# Fitting a nanobody to a bacterial TfoX C-terminal domain

A surface that mixes nonpolar side chains, carboxylates and exposed backbone poses a chemical problem: covering the nonpolar groups is favorable, but polar neighbors that lose their water need new partners. The target here, a bacterial TfoX C-terminal domain-containing protein, presents such a surface across its helices and loops. All structures and outcomes below come from prediction, not measurement, and real binding may differ.

Target sequence: MTQRLRDLKGFGPKSEVIFAQVGIHSVAEFMAIDPFDLYKILKQQVKGTGLNSIYAIIGAREGLHWLEVSRTRKTEILLRLDDMGIAPK

Starting nanobody: QGQLVESGGGLVQPGGSLRLSCADAGSTSNTLQKAWYRQAPGKERELVARIKKGGSTDYADFVKGRFTISRDNAKSTLYLQMNSLKPEDTAMYYCARLELTGGRLKFYWGQGTRVTVSA

Here is the predicted structure of the unmutated complex.
């Protein structure tokens, strides 16, 4: 059974519009890219991309609510973003 | 044409080994990653292994150290060494390249090579 992006945890029709702007049109494509690389591209290409987007991307991949990802993994994620040069100041 | 062409699949007994190759002359400085994916009948295509532009590698959890992705840039070839094969590894294996151009991602897929693991 083929899922749509809007069917992933925390995603809806607006998520599909956002990902289409960067060339992602399917769950297969969404799952294929490293979530941190995807976040970096969204931050560069889509106005309004905030820190919650990386939590939502990880949550959608793992079937977790984005608040749970933020609550349990924020420090790990911020360290990774800092290593990439894209952590919030 | 810059098509990806997989080879090296076949029939192998459990515990056996195969090396898949992917000829990919289309790689550019815009390439973010090259990867192997697989699709078993009735299942969705899933990541097996990737190698990113900087050389780092990622493997799916089910690989558990049995497979190794590598590349030979001089030959424009991506490899997947598969050891300790199991029946659940039976699938069509695809090579893929992910490019980023003008802020847009694009996936290029090969036609696949079949791997069958059975007693």
């Amino acid at each position: 059974m083929t899922q749509r992006l809007r069917d992933l945890k925390g995603f809806g029709p607006k998520s599909e519009v956002i990902f289409a702007q960067v060339g992602i049109h399917s769950v297969a494509e969404f799952m294929a890219i490293d979530p941190f690389d995807l976040y970096k591209i969204l931050k560069q290409q889509v106005k309004g991309t905030g820190l919650n987007s990386i939590y939502a991307i990880i949550g959608a991949r793992e079937g977790l609510h984005w608040l749970e990802v933020s609550r349990t993994r924020k420090t790990e994620i911020l360290l990774r973003l800092d290593d990439m040069g894209i952590a919030p100041k | 044409q810059g098509q990806l062409v997989e080879s090296g699949g076949g029939l192998v007994q459990p515990g056996g080994s195969l090396r898949l190759s992917c000829a990919d002359a289309g790689s550019t400085s815009n390439t973010l990653q090259k990867a192997w994916y697989r699709q078993a009948p009735g299942k969705e295509r899933e990541l097996v292994a990737r190698i990113k532009k900087g050389g780092s590698t990622d493997y799916a959890d089910f690989v558990k150290g049995r497979f190794t992705i590598s590349r030979d840039n001089a030959k424009s070839t991506l490899y997947l060494q598969m050891n300790s094969l199991k029946p659940e590894d039976t699938a069509m294996y695809y090579c893929a390249r992910l490019e980023l151009t003008g802020g847009r991602l694009k996936f290029y897929w090969g036609q696949g090579t079949r791997v069958t693991v059975s007693a």

Residues are numbered sequentially along each chain, not by an antibody scheme. Each trial edits the current lead, initially the starting nanobody, and is compared with it.

1. In the Phe107Val variant, the predicted interaction with the target is greatly weakened. Phe107, in the binder's CDR3 loop, rests against target Glu29 and Ala32. Valine reaches only Glu29, which suggests that it is too small to cover this patch.

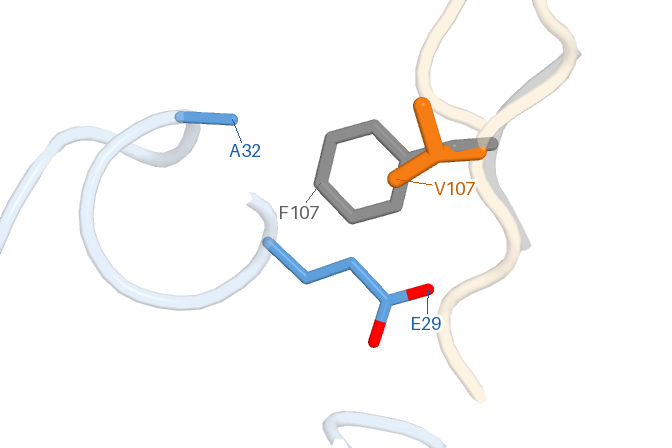
Phe107Val beside target Glu29 and Ala32, with the old side chain gray, the new one orange and target residues blue. In every panel, a dashed line is a polar contact in that particular model; some don't hold up in repeat predictions, and the text doesn't count them.

2. If Asp58Asn is introduced into CDR2, binding is expected to stay about the same. The amide removes a negative charge near target Asp34, and framework Tyr37 gains a hydrogen bond to the backbone of target Ala28. These changes bring no clear advantage, and the edit is not kept.

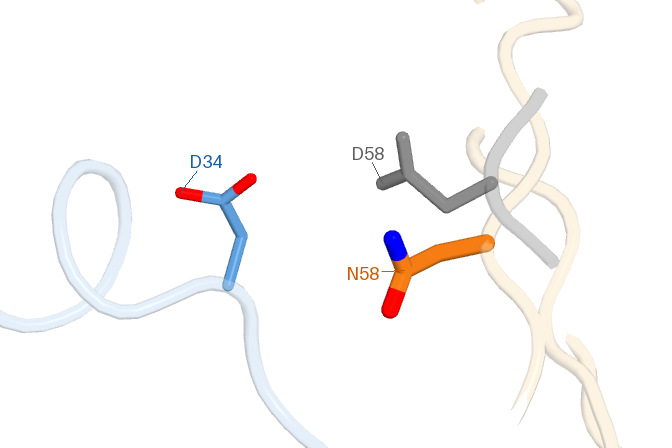
Asp58Asn beside target Asp34.

3. Gly103Ala appears detrimental to predicted binding. This CDR3 glycine grazes target Gln21, Val22, Ile41 and Gln45, while alanine settles against Gln45. The contacts do not explain the loss, although the loop may need glycine's backbone freedom.

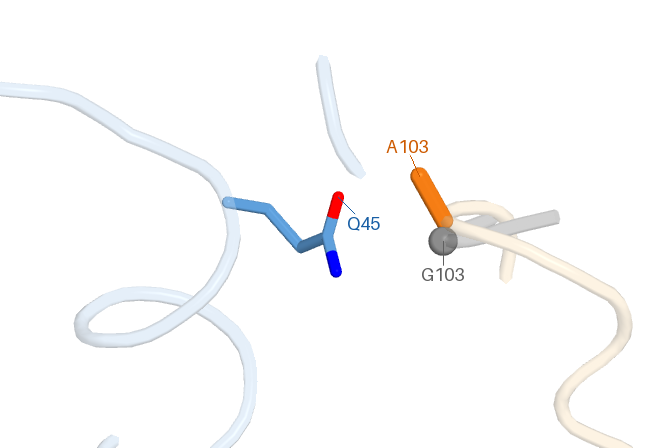
Gly103Ala beside target Gln45.

4. For Thr31Val, Gln33Glu and Leu100Val together, the computed binding outlook is negative. In CDR1, position 31 makes no lasting contact either way, but Gln33 trades a hydrogen bond to the backbone of target Ala32 for a negative charge near target Asp37. The shorter Val100 in CDR3 nearly loses target Ile41, and binder Arg50 loses its salt bridge to target Asp34. Any of these could contribute.

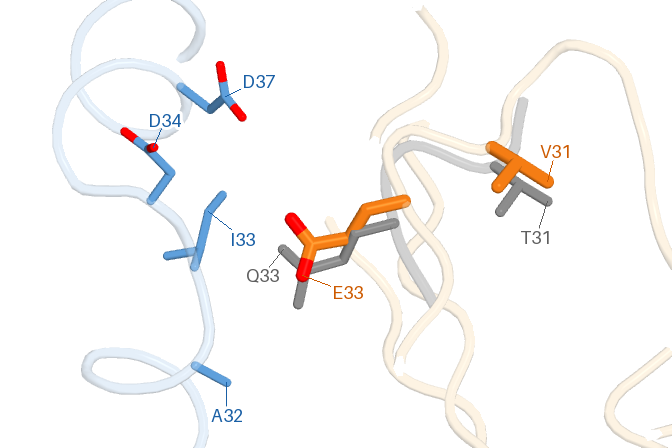
Gln33Glu and Thr31Val with target Ala32, Ile33, Asp34 and Asp37.

5. In the Arg104Ile variant, the modelled interaction is strengthened. Arg104 in CDR3 hydrogen-bonds to the backbone of target Ala20 and Gln21, whereas isoleucine lies against target Val22. In this setting, nonpolar contact may be worth more than hydrogen bonds that compete with water. The variant becomes the current lead.

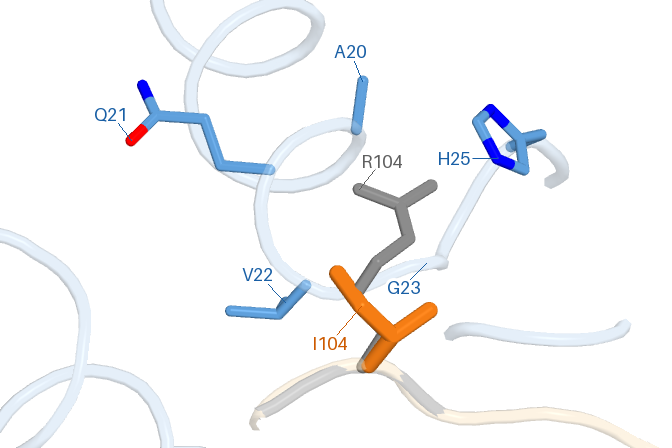
Arg104Ile beside target Ala20, Gln21 and Val22.

6. If Gln33Phe is introduced, binding is predicted to weaken sharply. The ring contacts target Ala32 but cannot hydrogen-bond to its backbone. Binder Arg50 also stops packing against target Asp34, and binder Lys52 loses its salt bridge to that residue. These losses apparently outweigh the separation of Arg50 from the like charge of target Arg61.

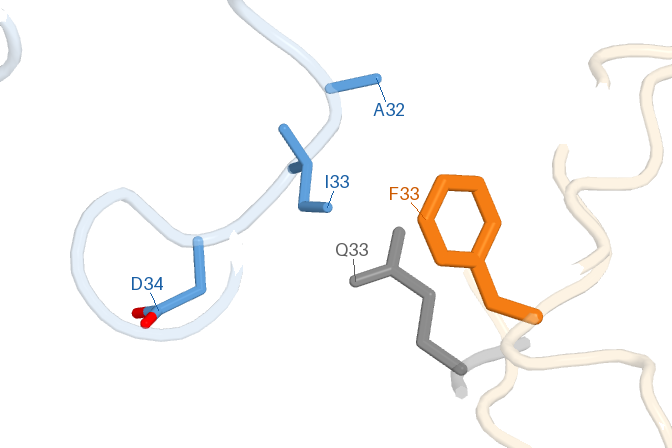
Gln33Phe beside target Ala32, Ile33 and Asp34.

7. The combination of Gln33Phe, Ser56Gly and Lys106Arg appears strongly detrimental to modelled binding. Positions 56 in CDR2 and 106 in CDR3 have no stable target contact before or after. Phe33 again meets target Ala32, with the same losses at target Asp34, so the added edits offer no evident rescue.

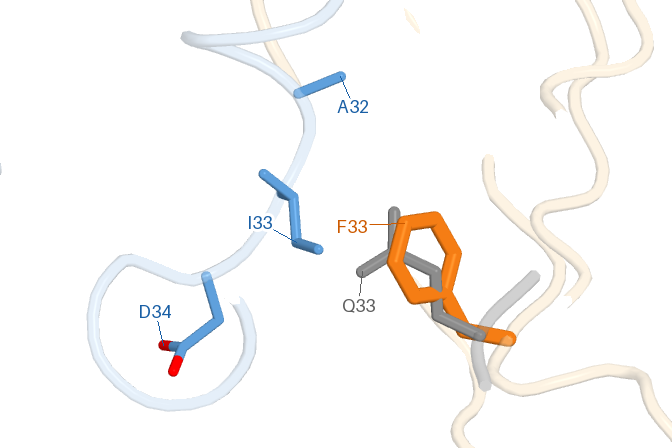
Gln33Phe, one of this trial's edits, with target Ala32, Ile33 and Asp34.

8. For Leu32Ile, Gln33Phe and Gly102Glu, the predicted binding outlook is strongly negative. Binder position 32 loses its faint contact with target Ile33 and Ile41, Phe33 only brushes target Ala32, and position 102 still skims target Gln45. The losses at target Asp34 recur, suggesting a cause shared with the previous two trials.

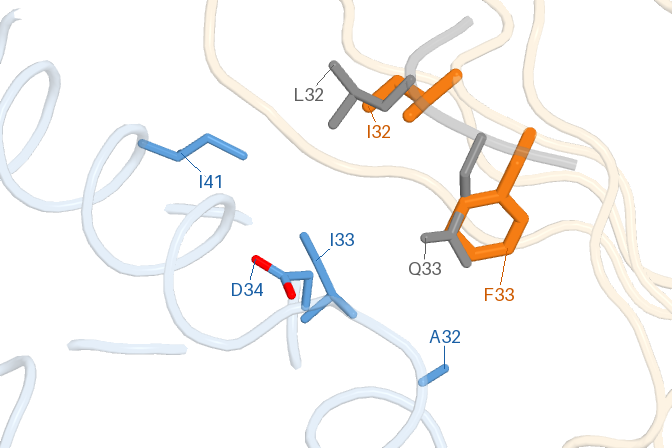
Gln33Phe and Leu32Ile with target Ala32, Ile33, Asp34 and Ile41.

9. In the Phe107His variant, the computed interaction is much weaker. Phenylalanine covers target Glu29 and Ala32, but with histidine the nanobody cannot be placed reliably, so its contacts are unknown. A smaller, more polar ring may be a poor substitute.

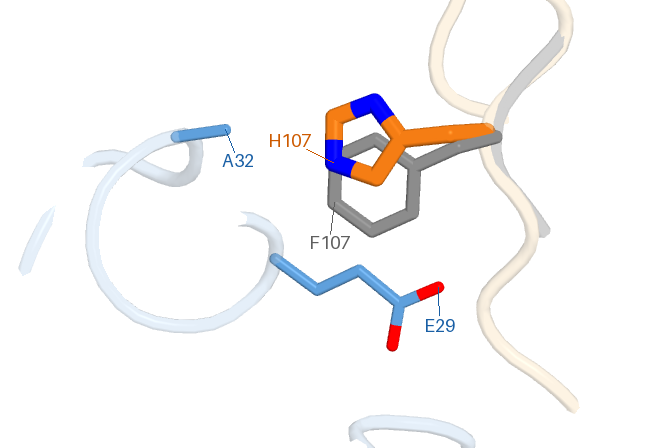
Phe107His laid onto the current lead's pose, beside target Glu29 and Ala32.

10. If Gln33Phe, Asp58Ala and Leu98Val are introduced together, binding is expected to improve. Phe33 now lies against both Ala32 and Ile33 of the target, while the shortened CDR3 residue 98 withdraws from Ile33. Ala58 removes a negative charge near target Asp34, and binder Arg50 keeps its salt bridge there despite losing its packing. In the framework, Tyr37 shifts its hydrogen bond and packing from target Ala32 to Ala28, and Leu47 meets Ala32. Val98 may make room for the ring, but no edit can be credited alone. All three join Ile104 in the current lead.

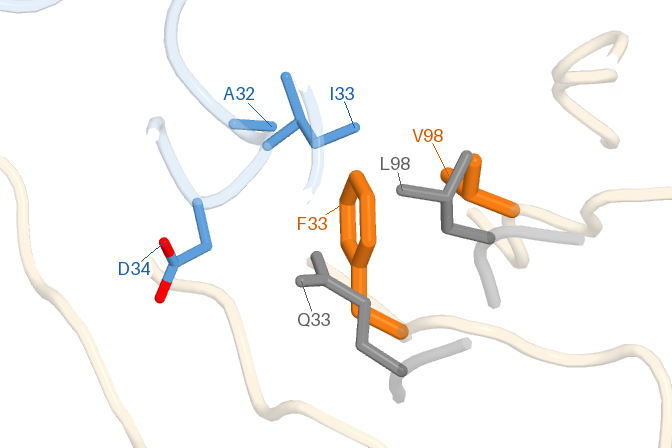
Gln33Phe and Leu98Val with target Ala32, Ile33 and Asp34.

11. Together, Arg50Ser, Gly102Leu and Ile104Leu appear highly detrimental to predicted binding. Arg50 in CDR2 bonds to the backbone of target Ala32 and pairs with target Asp34, and serine does neither. Leu102 only skims target Gln45, Leu104 rests on target Val22, and binder Tyr37 slips from target Ala28 to Ala32. Losing arginine is a plausible cause, though it is not isolated here.

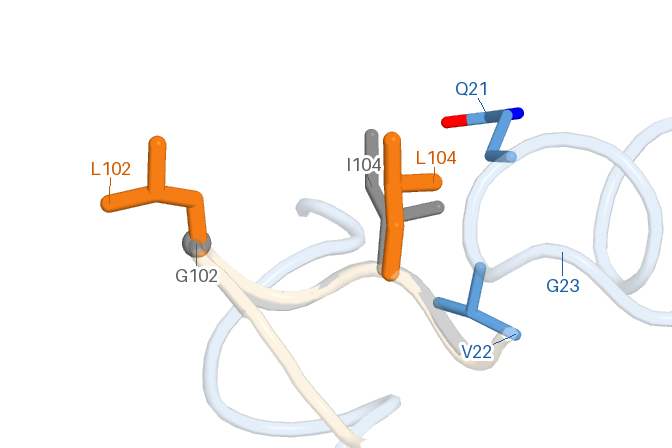
Ile104Leu and Gly102Leu with target Gln21, Val22 and Gly23.

12. For Phe107Arg, the modelled binding outlook is very poor. The ring it replaces lies against target Glu29, where a positive charge might seem suitable, yet no dependable pose emerges. The patch seems to call for a flat nonpolar face more than a charge partner.

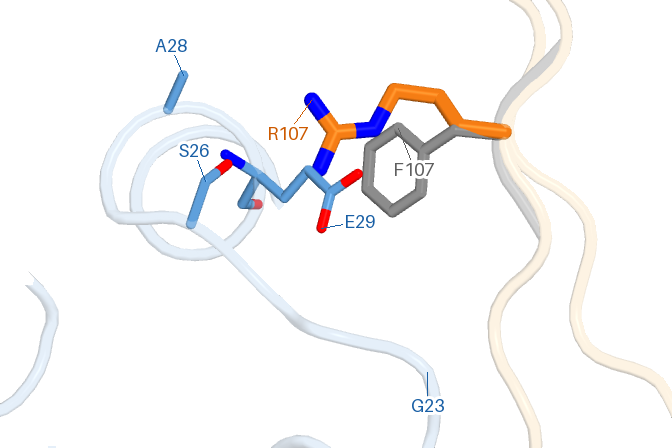
Phe107Arg laid onto the current lead's pose, with target Gly23, Ser26, Ala28 and Glu29.

13. In the Ile104Arg variant, the predicted interaction is preserved. Ile104 now only grazes target Gln21, Val22 and Gly23, while arginine regains its backbone hydrogen bonds to target Ala20 and Gln21 and also lies against Val22. Isoleucine's earlier advantage therefore seems to depend on context. The current lead keeps Ile104.

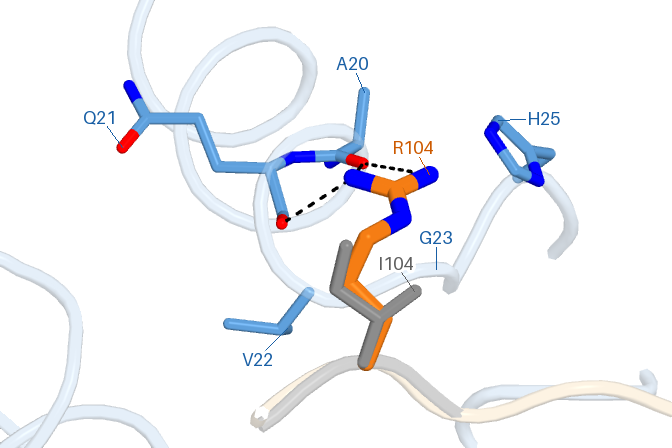
Ile104Arg beside target Ala20, Gln21 and Val22.

14. If Arg50Phe is introduced, binding is predicted to weaken greatly, and the complex has no reliable geometry. Phenylalanine can supply neither the hydrogen bond to target Ala32 nor the salt bridge to target Asp34. As with serine, the result points to a need for arginine's charged, hydrogen-donating tip.

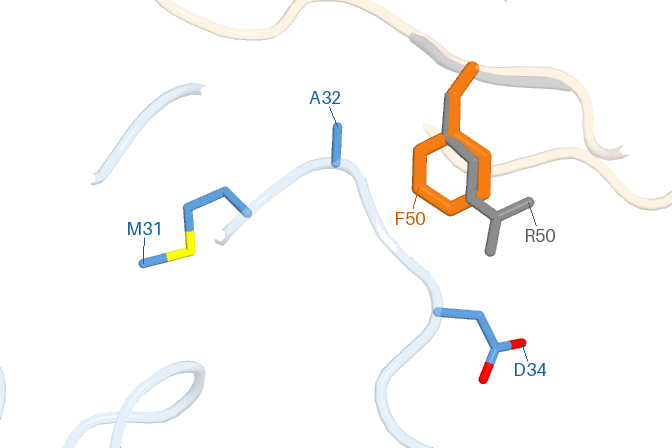
Arg50Phe laid onto the current lead's pose, with target Met31, Ala32 and Asp34.

15. The set Gly54Asp, Ala58Asp and Ile104Arg appears very harmful to computed binding. Arg104 makes the same contacts that are neutral in trial 13, which casts suspicion on the CDR2 aspartates. Neither holds a target contact, but their charge may be unwelcome near an acidic surface. Framework Tyr37 moves from target Ala28 to Ala32, while framework Glu44 and Leu47 lose their packing against target Thr2 and Ala32, respectively.

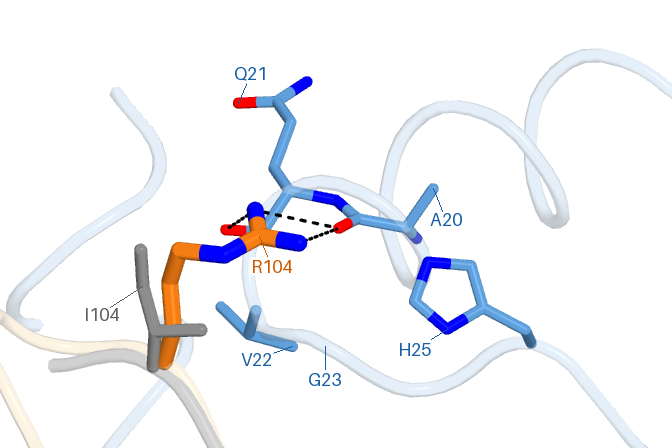
Ile104Arg, one of this trial's edits, with target Ala20, Gln21 and Val22.

16. For Phe107His, now made in the newer lead, the predicted binding outlook is again strongly negative. Histidine does keep the contact with target Glu29, but binder Tyr37 loses its hydrogen bond to target Ala28. Merely occupying the site seems insufficient, perhaps because a polar ring costs more to remove from water.

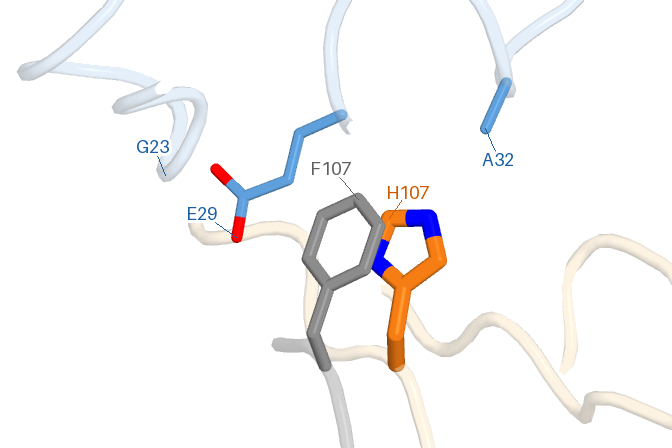
Phe107His beside target Gly23, Glu29 and Ala32.

17. In the Phe33Glu variant, the modelled interaction is weakened. Glutamate gives up target Ala32, contacts target Ile33 and Asp34, and hydrogen-bonds to the Asp34 backbone. However, its charge sits near target Asp34 and Asp37, and repulsion probably outweighs the new bond. Binder Tyr37 also returns from target Ala28 to Ala32.

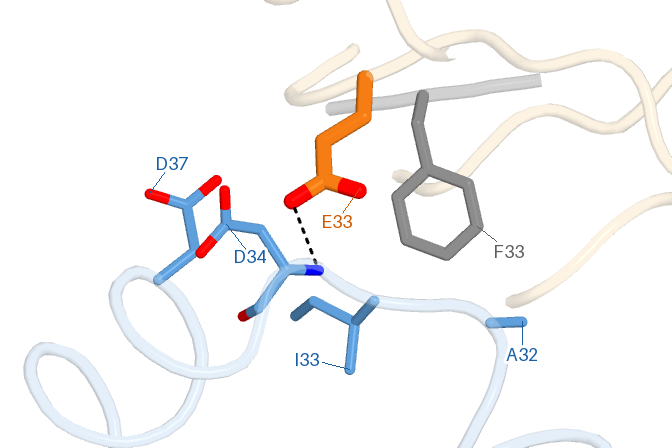
Phe33Glu beside target Ala32, Ile33, Asp34 and Asp37.

18. If Lys52Gly is introduced into CDR2, binding is expected to weaken severely. Lysine bridges target Asp34 and Asp37, whereas glycine reaches neither, and the framework contacts of Tyr37 with target Ala28 and Leu47 with target Ala32 also disappear. The salt bridges seem well worth the lysine's proximity to target Arg80.

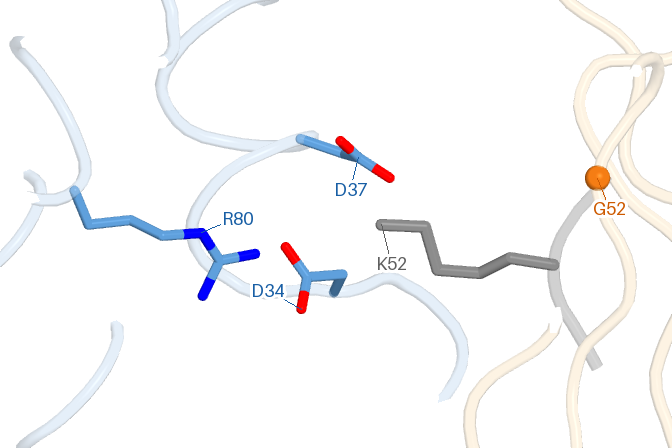
Lys52Gly beside target Asp34, Asp37 and Arg80.

19. Phe107Gly appears severely detrimental to predicted binding. No side chain remains to cover target Glu29, and the nanobody cannot be positioned with confidence. This is consistent with the ring helping to seat CDR3 on the target.

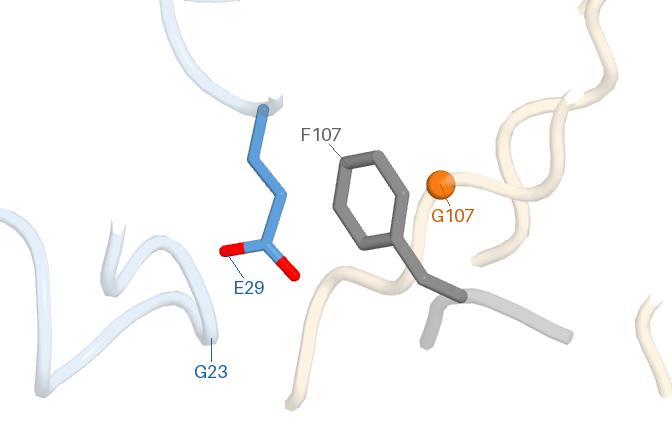
Phe107Gly beside target Gly23 and Glu29.

The best design overall is the lead from trial 10, carrying Gln33Phe, Asp58Ala, Leu98Val and Arg104Ile. It is predicted to bind far better than the starting nanobody, and its interface is modelled with confidence.

Final sequence: QGQLVESGGGLVQPGGSLRLSCADAGSTSNTLFKAWYRQAPGKERELVARIKKGGSTAYADFVKGRFTISRDNAKSTLYLQMNSLKPEDTAMYYCARVELTGGILKFYWGQGTRVTVSA

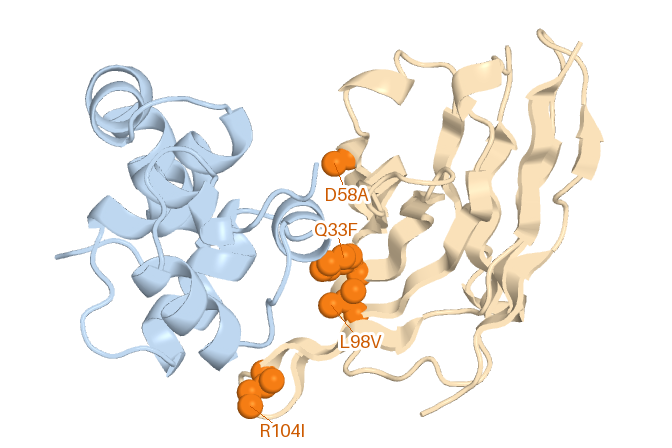
The final complex, with the target pale blue, the binder pale orange and side chains that differ from the start as orange spheres.

The predictions favor a binder that meets target Asp34 and Asp37 with positive side chains, supplied by Arg50 and Lys52, and covers the adjoining surface with nonpolar ones. Binder Phe107 lies against target Glu29 and outperforms every replacement tried. Binder Leu100 and Leu105 cover target Ile41, with Leu105 also reaching target Ile24 and Ile33 and pairing backbones with target Val22, although neither leucine is tested alone. Framework Tyr37, Glu44 and Leu47 complete the modelled interface.

Binder position 104 accepts isoleucine or arginine in the final setting, while Phe33 is favored only in the company of Ala58 and Val98. The predictions argue against replacing Arg50, Lys52 or Phe107, enlarging Gly103, placing an acid at position 33 and, less certainly, adding acids to CDR2.